Substitutions in a nanobody designed against CutA

The target was the bacterial divalent-cation tolerance protein CutA. The site covered by the starting nanobody (VHH) combined acidic loops with neighbouring strands that carry an exposed tryptophan.

Target sequence: MDAIIQVTTTGDDRNMMEKIGRIIVEQRLASCAQISGPFKSIYWWKGNIEETEEWSCILKSTKAHYEEIQNKIKELHSYDVPEIISVEINRTLPDYEQWVREETANH

Starting nanobody sequence: QVQLVESGGGLVQAGGSLRLSCAASGFTFIRRTLYWYRQAPGKEREWVAAIGWLGDSAEYADSVKGRFTISRDNAKNTVYLQMNSLKPEDTAVYYCYVKRSDDYWGQGTQVTVSA

This is the structural model for those sequences.
């Protein structure tokens, strides 16, 4: 059985996160997209601590869709190297899992 | 508000040099590739140079390779175009460009190279 996954991407442009989420759901690559923020991002870059404001886009899908999701995010994202990460979900409410599989199947 | 403000254009004789600057604000400068484009009178806007987010990858149009150098100063949120060995064919309005959810262009700076 193909695993349920959660994919996360982040960026400094709320409209971009919303656009990414919308396109991926419309294309049936994810069952839903959740946009949240703003939040403070703190990270090392070239020897300095950087602090920026970002938004996240969280997607629910199946493992088989990951590469297409990653490629679509890379196409739409304006960062040179964006955060795109996935976790496999080991337990799900059965009716929710069924919904995710159905909405990301061929239509 | 994304803002890109070019400066440093002017009139110069062929063989001369100019350094263009583009000051950026309203977005996370260090996460993106920055670009220079130019548009000569009666011509379409054309790509000139690009520099990646780490500052160690620069690309150039064939027409300017070896003469132009793009660089960035991330502490100042500024990208530069050092233009050497200028030719009359380099006469154009030069634009700074970055993509976020939409395309963002500066207002441009005029470079005129006299024979």
């Amino acid at each position: 059985m193909d695993a349920i996954i959660q994919v996360t991407t982040t960026g400094d442009d709320r409209n971009m996160m919303e656009k990414i989420g919308r396109i991926i759901v419309e294309q049936r690559l994810a069952s839903c997209a959740q946009i949240s923020g703003p939040f403070k991002s703190i990270y090392w870059w070239k020897g300095n601590i950087e602090e920026t404001e970002e938004w996240s886009c969280i997607l629910k899908s199946t493992k088989a869709h990951y590469e297409e999701i990653q490629n679509k995010i890379k196409e739409l994202h304006s960062y040179d190297v964006p955060e795109i990460i996935s976790v496999e979900i080991n337990r799900t409410l059965p009716d929710y899992e069924q919904w995710v599989r159905e909405e990301t199947a061929n239509h | 508000q994304v803002q890109l403000v070019e400066s440093g254009g002017g009139l110069v004789q062929a063989g001369g040099s100019l350094r263009l600057s583009c000051a950026a604000s309203g977005f996370t400068f260090i996460r993106r590739t920055l670009y220079w484009y130019r548009q000569a009178p009666g011509k379409e806007r054309e790509w000139v140079a690009a520099i990646g987010w780490l500052g160690d990858s620069a690309e150039y149009a064939d027409s300017v390779k070896g003469r132009f150098t793009i660089s960035r100063d991330n502490a100042k949120n500024t990208v530069y175009l050092q233009m050497n060995s200028l030719k009359p064919e380099d006469t154009a309005v030069y634009y700074c460009y970055v993509k976020r959810s939409d395309d963002y262009w500066g207002q441009g700076t005029q470079v005129t190279v006299s024979a």

Residues are numbered sequentially along each chain, not by an antibody scheme. All structures were modelled, and every effect on binding was a computational judgement of the modelled interface, not a measurement. Each variant was compared with the parent sequence, the best design up to that point.

1. R31Y+L54N was predicted to bind far worse. In the parent, Arg31 of CDR1 formed a salt bridge with target Glu54, lay against Tyr79 and hydrogen-bonded to the backbone of Asp80 and Val81. Leu54 of CDR2 contacted target Trp45 and Lys46. The variant had no reliable pose, so the loss could not be traced to either substitution.

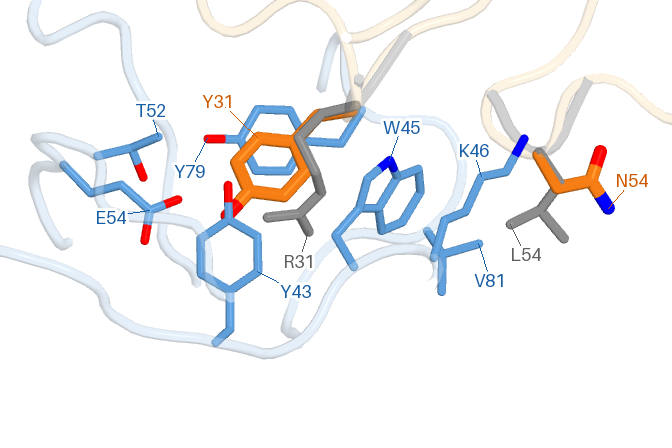
R31Y+L54N near target Trp45, Glu54 and Tyr79, with old side chains gray, new ones orange and target residues blue. These views use one predicted model apiece and draw its polar contacts as dashes; a bond that most other predictions lack is treated as absent in the text.

2. T33D, in CDR1, also gave far worse predicted binding. Thr33 had hydrogen-bonded to target Asp80 through both backbone and side chain, whereas the variant could not be placed with confidence. Replacing a hydroxyl with a carboxylate probably set two negative charges against each other.

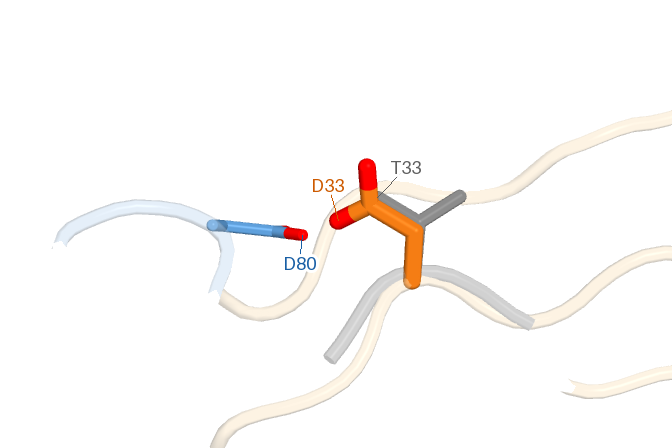
T33D beside target Asp80, with the variant overlaid on the earlier pose.

3. W53Y, in CDR2, was predicted to bind better and became the parent sequence. Like the tryptophan, Tyr53 rested on target Trp45, Asp80 and Val81 and made a backbone hydrogen bond to Asp80. Framework Asn74 lost its contact with target Trp45. The smaller ring may have fitted more easily, although the contacts offered no clear explanation.

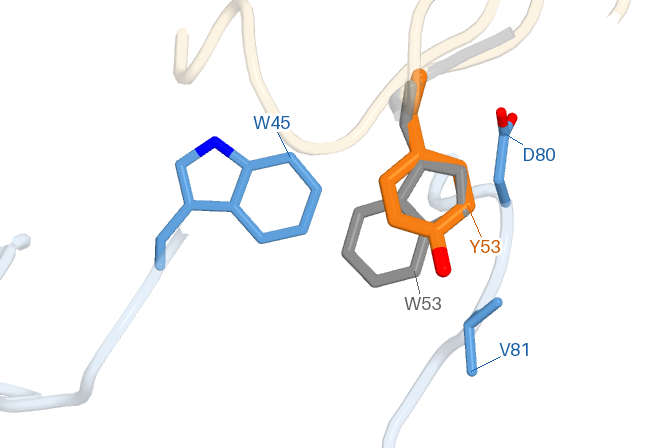
W53Y with target Trp45, Asp80 and Val81.

4. For I30L+L54G, predicted binding was worse. Leu30 in CDR1 kept the isoleucine's packing on target Trp45 and Glu50 and added a backbone hydrogen bond to Trp45. Leu54 had packed and hydrogen-bonded against target Lys46, which Gly54 only grazed. Losing that side chain may have outweighed the new bond, but neither substitution was tested alone.

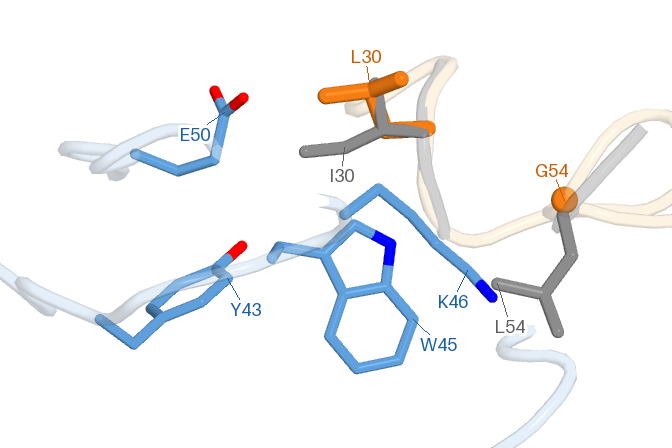
I30L+L54G with target Trp45, Lys46 and Glu50.

5. T33R+Y53K was predicted to bind far worse, and no dependable pose emerged. Both original residues had hydrogen-bonded to target Asp80. Positive charges might seem suited to an aspartate, but these long, flexible side chains presumably could not replace a compact hydroxyl and a ring lying on target Trp45.

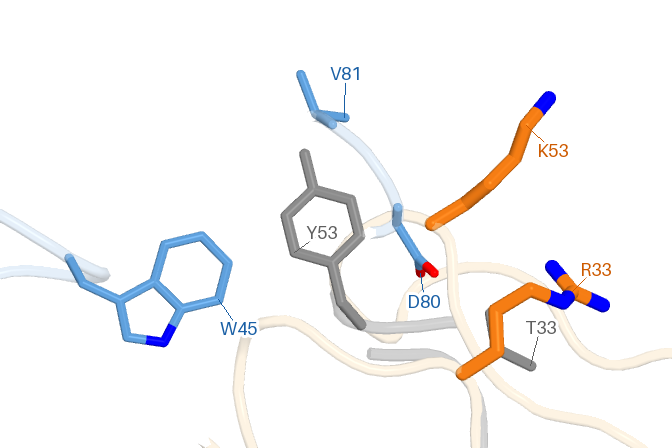
T33R+Y53K overlaid on the earlier pose, with target Trp45, Asp80 and Val81.

6. T33S+R100G improved predicted binding, and both substitutions were carried forward. Ser33 preserved the threonine's hydrogen bonds to target Asp80. In CDR3, Gly100 gave up the arginine's salt bridges to target Asp12 and Asp13 and made only glancing contacts. Its neighbour Lys99, however, gained hydrogen bonds to the backbone of target Glu75 and His77. Glycine may have let the loop settle differently, though the serine could also have contributed.

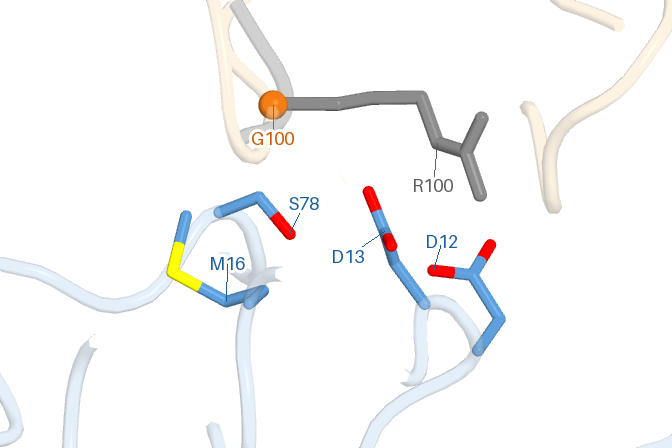
R100G with target Asp12, Asp13, Met16 and Ser78.

7. With S33T+Y53F, the nanobody was predicted to bind far worse. Both positions kept their hydrogen bonds to target Asp80, and Phe53 still lay on Trp45 but contacted Lys46 instead of Val81. The substitutions only added a methyl group and removed a hydroxyl, and the small contact changes did not account for so large a loss.

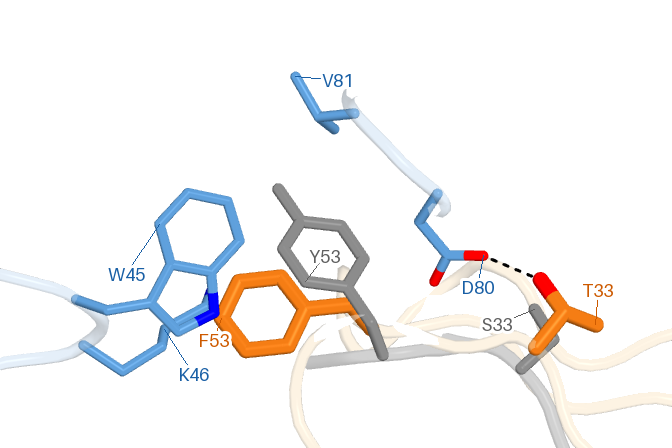
S33T+Y53F with target Trp45, Lys46, Asp80 and Val81.

8. S101K+Y104H, both in CDR3, was predicted to bind far worse. Ser101 had made backbone and side-chain hydrogen bonds to target Asp13 while fitting against helical Asn15 and Met16, and Tyr104 had only brushed Asp13. The variant's pose was uncertain. Lysine may have been too long for the serine's place, but its effect was not isolated.

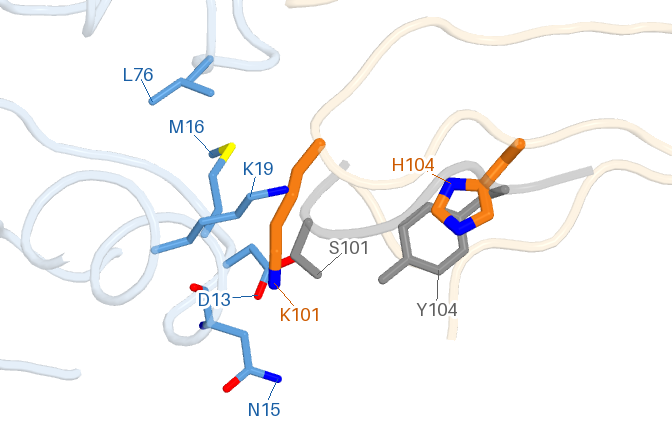
S101K+Y104H with target Asp13, Asn15 and Met16.

9. Predicted binding was far worse for K99L+Y104D. Lys99 had hydrogen-bonded to the backbone of target Glu75, Leu76 and His77, at a helix end where carbonyl groups typically welcome a positive charge. Leu99, lacking the amine, made only faint contacts. Asp104 had no stable partner and may have been repelled by target Asp13, to which Ser101 also lost its backbone bond.

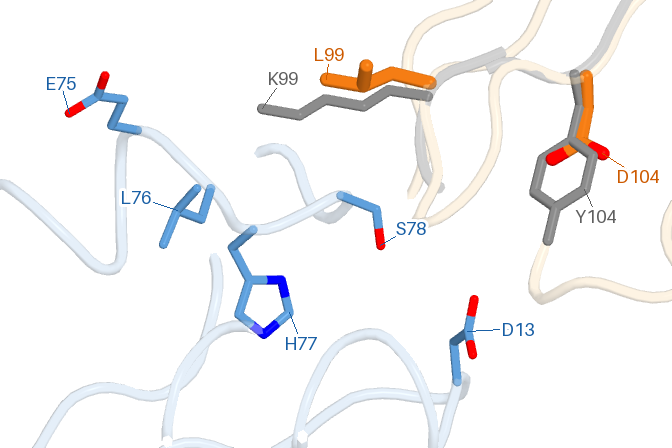
K99L+Y104D with target Asp13, Glu75, Leu76 and His77.

10. T28Y+S101N was predicted to bind far worse. In CDR1, Tyr28 reached target Tyr43 and Thr52 but lost the threonine's side-chain hydrogen bond to Asp12. Asn101 stayed against target Asn15 and Met16 without either of the serine's bonds to Asp13. The added contacts apparently did not compensate for fewer bonds to this acidic loop.

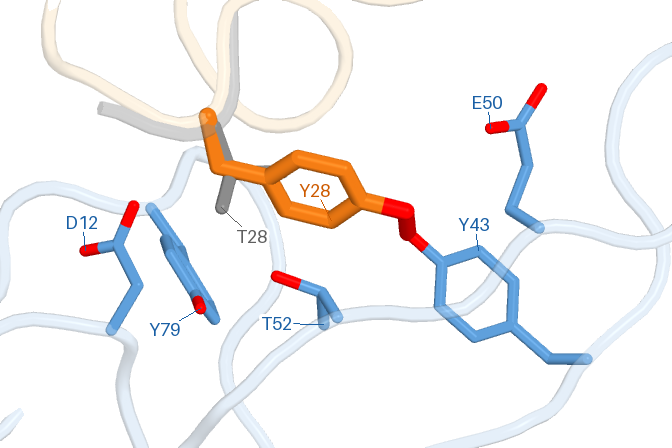
T28Y with target Asp12, Tyr43 and Thr52.

11. R31Y+Y53R likewise gave far worse predicted binding, without a credible pose. Arg31 and Tyr53 had both engaged target Asp80 and Val81, with the arginine also against Tyr79 and the tyrosine against Trp45. Exchanging them preserved the overall charge, which suggested that the placement of each group mattered.

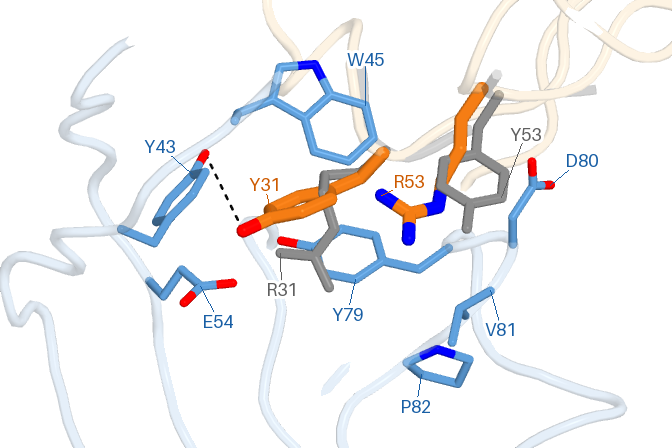
R31Y+Y53R with target Trp45, Tyr79, Asp80 and Val81.

12. F27Y+S101T was predicted to bind worse. Phe27 in CDR1 had only skimmed target Asp12, and neither new residue held a consistent contact. The serine's bonds to target Asp13 disappeared, and Thr28 lost its backbone bond and packing with Asp12, although Lys99 gained a bond to the backbone of target Lys74. Threonine retains a hydroxyl, but its branch may have fitted poorly; Tyr27 could equally have contributed.

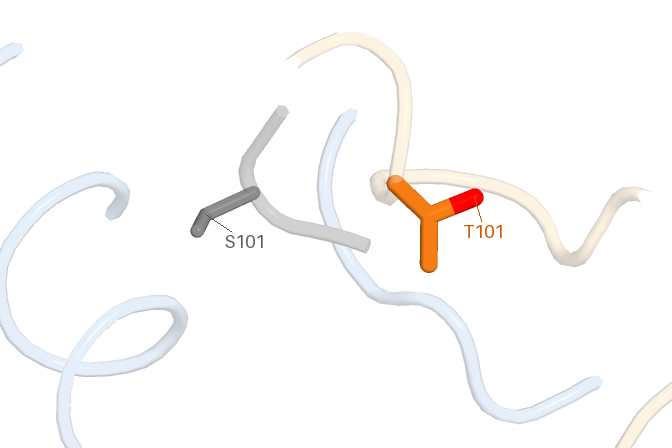
S101T with the old binder overlaid on the new pose and no target residue near enough to draw.

13. G100L alone was predicted to bind far worse. Leu100 packed against target Ser78, which the glycine had hardly reached, and Arg32 gained a bond to that residue's backbone. However, Lys99 lost its bonds to target Glu75 and His77, and Ser101 lost its backbone bond to Asp13. The leucine seemed to gain contact at the expense of its CDR3 neighbours.

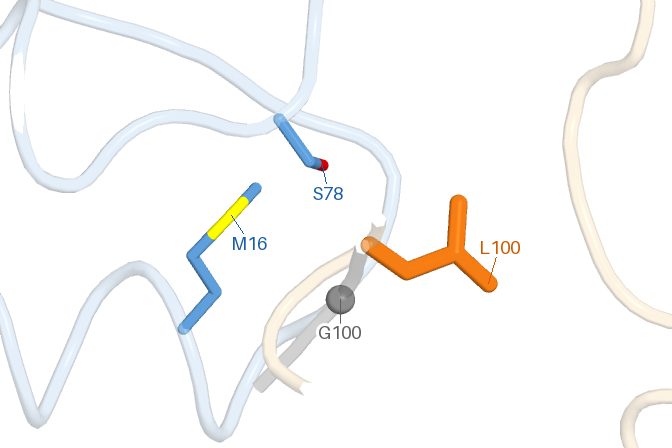
G100L with target Met16 and Ser78.

14. G52N+Y104W was predicted to bind better and was adopted as the parent sequence. Asn52 in CDR2, like the glycine, made only marginal contact with target Asp80. Trp104 packed against target Asp13, which the tyrosine had merely brushed. The larger ring was a plausible source of the gain, but the two substitutions were not separated.

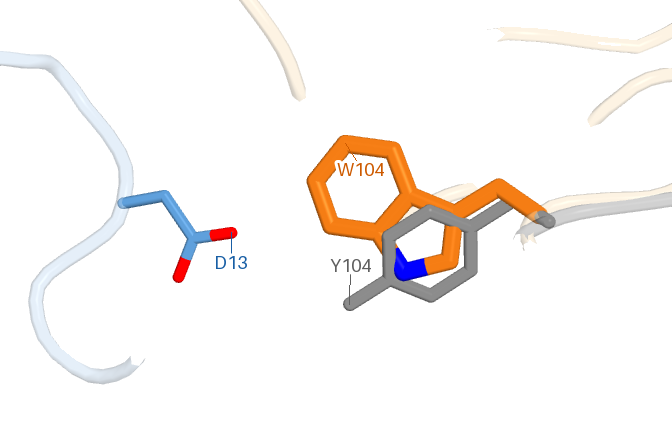
Y104W with target Asp13.

15. R32Y, in CDR1, made predicted binding far worse. Arg32 had formed a salt bridge with target Asp12 and a hydrogen bond with Ser78. Tyr32 still packed on target Ser78 and Tyr79 and hydrogen-bonded to Asp12, but offered no charge. CDR3 gained backbone bonds to target Ser78 while losing bonds to His77 and Asp13. A neutral donor appeared to be a poor replacement for the ion pair.

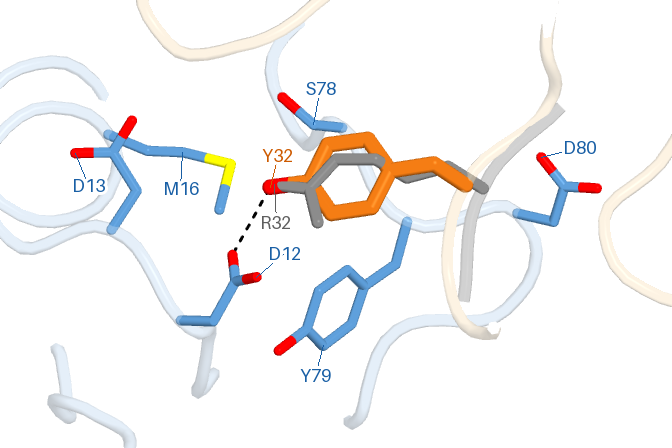
R32Y with target Asp12, Ser78 and Tyr79.

16. R32T was also predicted to bind far worse. Of the arginine's contacts, the short threonine retained only packing on target Ser78. Ser101 traded its backbone bond to target Asp13 for one to Lys19, and Trp104 no longer packed on Asp13. Together with R32Y, this suggested that position 32 needed both length and positive charge.

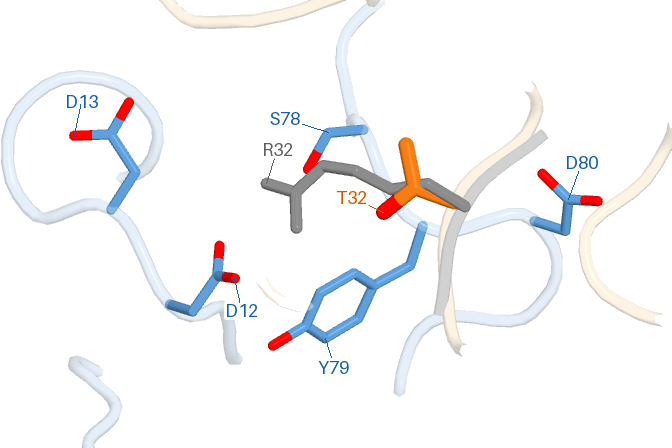
R32T with target Asp12, Ser78 and Tyr79.

17. For S33N+G100T, the prediction was far worse binding. Asn33 kept a side-chain hydrogen bond to target Asp80, but the backbone bonds from positions 33 and 53 to that residue were lost. Thr100 made the same faint contacts as glycine, while Trp104 lost its packing on target Asp13. The larger amide may have displaced Asp80, though a role for Thr100 could not be excluded.

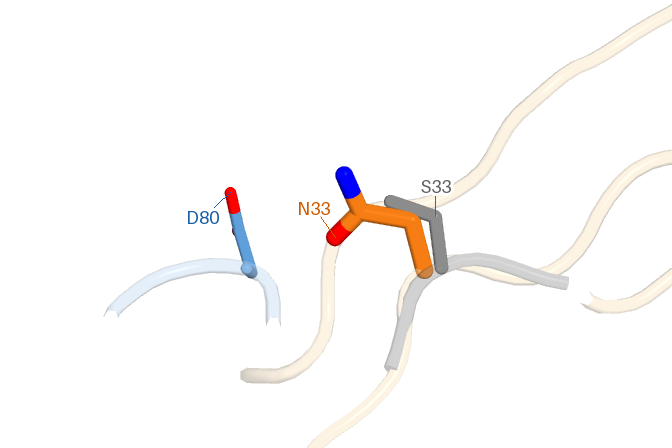
S33N with target Asp80.

18. T28Y on its own was predicted to bind far worse. The tyrosine packed on target Tyr43, Glu50 and Thr52 and hydrogen-bonded to Tyr43, but again lacked the threonine's side-chain bond to Asp12. That short-range bond, or the threonine's compact fit, seemed more valuable than a broader footprint.

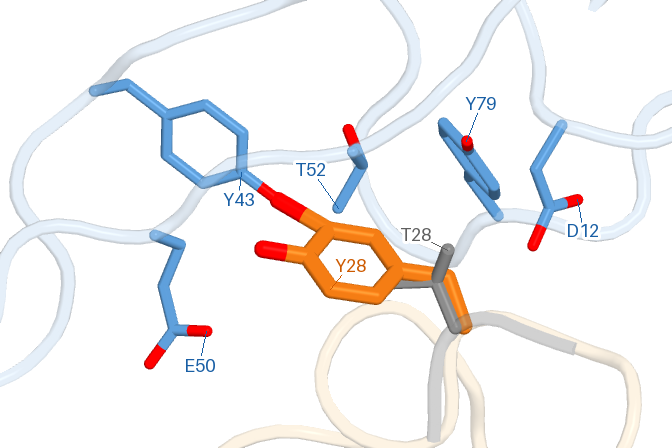
T28Y with target Asp12, Tyr43, Glu50 and Thr52.

19. R31S was predicted to bind far worse and yielded no trustworthy pose. Serine was presumably too short to replace the arginine's salt bridge to target Glu54, its packing on Tyr79 and its bond to the Val81 backbone. This single substitution supported a central role for Arg31, whose two earlier replacements had been paired with other changes.

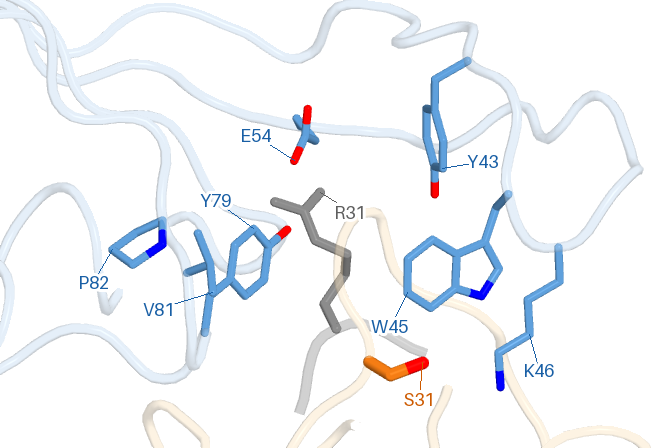
R31S with target Glu54, Tyr79 and Val81.

The best design was variant 14, which carried T33S+G52N+W53Y+R100G+Y104W relative to the start. It was predicted to bind far better than the starting nanobody, with a confidently modelled interface.

Final nanobody sequence: QVQLVESGGGLVQAGGSLRLSCAASGFTFIRRSLYWYRQAPGKEREWVAAINYLGDSAEYADSVKGRFTISRDNAKNTVYLQMNSLKPEDTAVYYCYVKGSDDWWGQGTQVTVSA

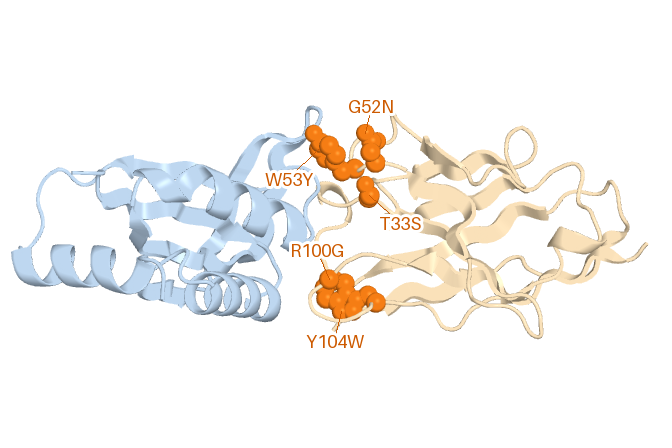
The final complex, with the target pale blue, the binder pale orange and side chains that differ from the start shown as orange spheres.

The predictions favored a binder anchored through CDR1, with Arg31 reaching target Glu54 and Tyr79, Arg32 pairing with Asp12, and small hydroxyl residues at positions 28 and 33 bonding to Asp12 and Asp80. Tyrosine was preferred to tryptophan at position 53, against target Trp45 and Val81, with the aliphatic Ile30 and Leu54 packing nearby. In CDR3 they favored Lys99 at the target's helix end, glycine at position 100, and Ser101 and Trp104 against target Asp13, although most of this evidence came from paired substitutions. They argued against removing either CDR1 arginine, placing an acid opposite target Asp80, or adding bulk at positions 28, 33, 100 and 101, even where a larger side chain made new contacts.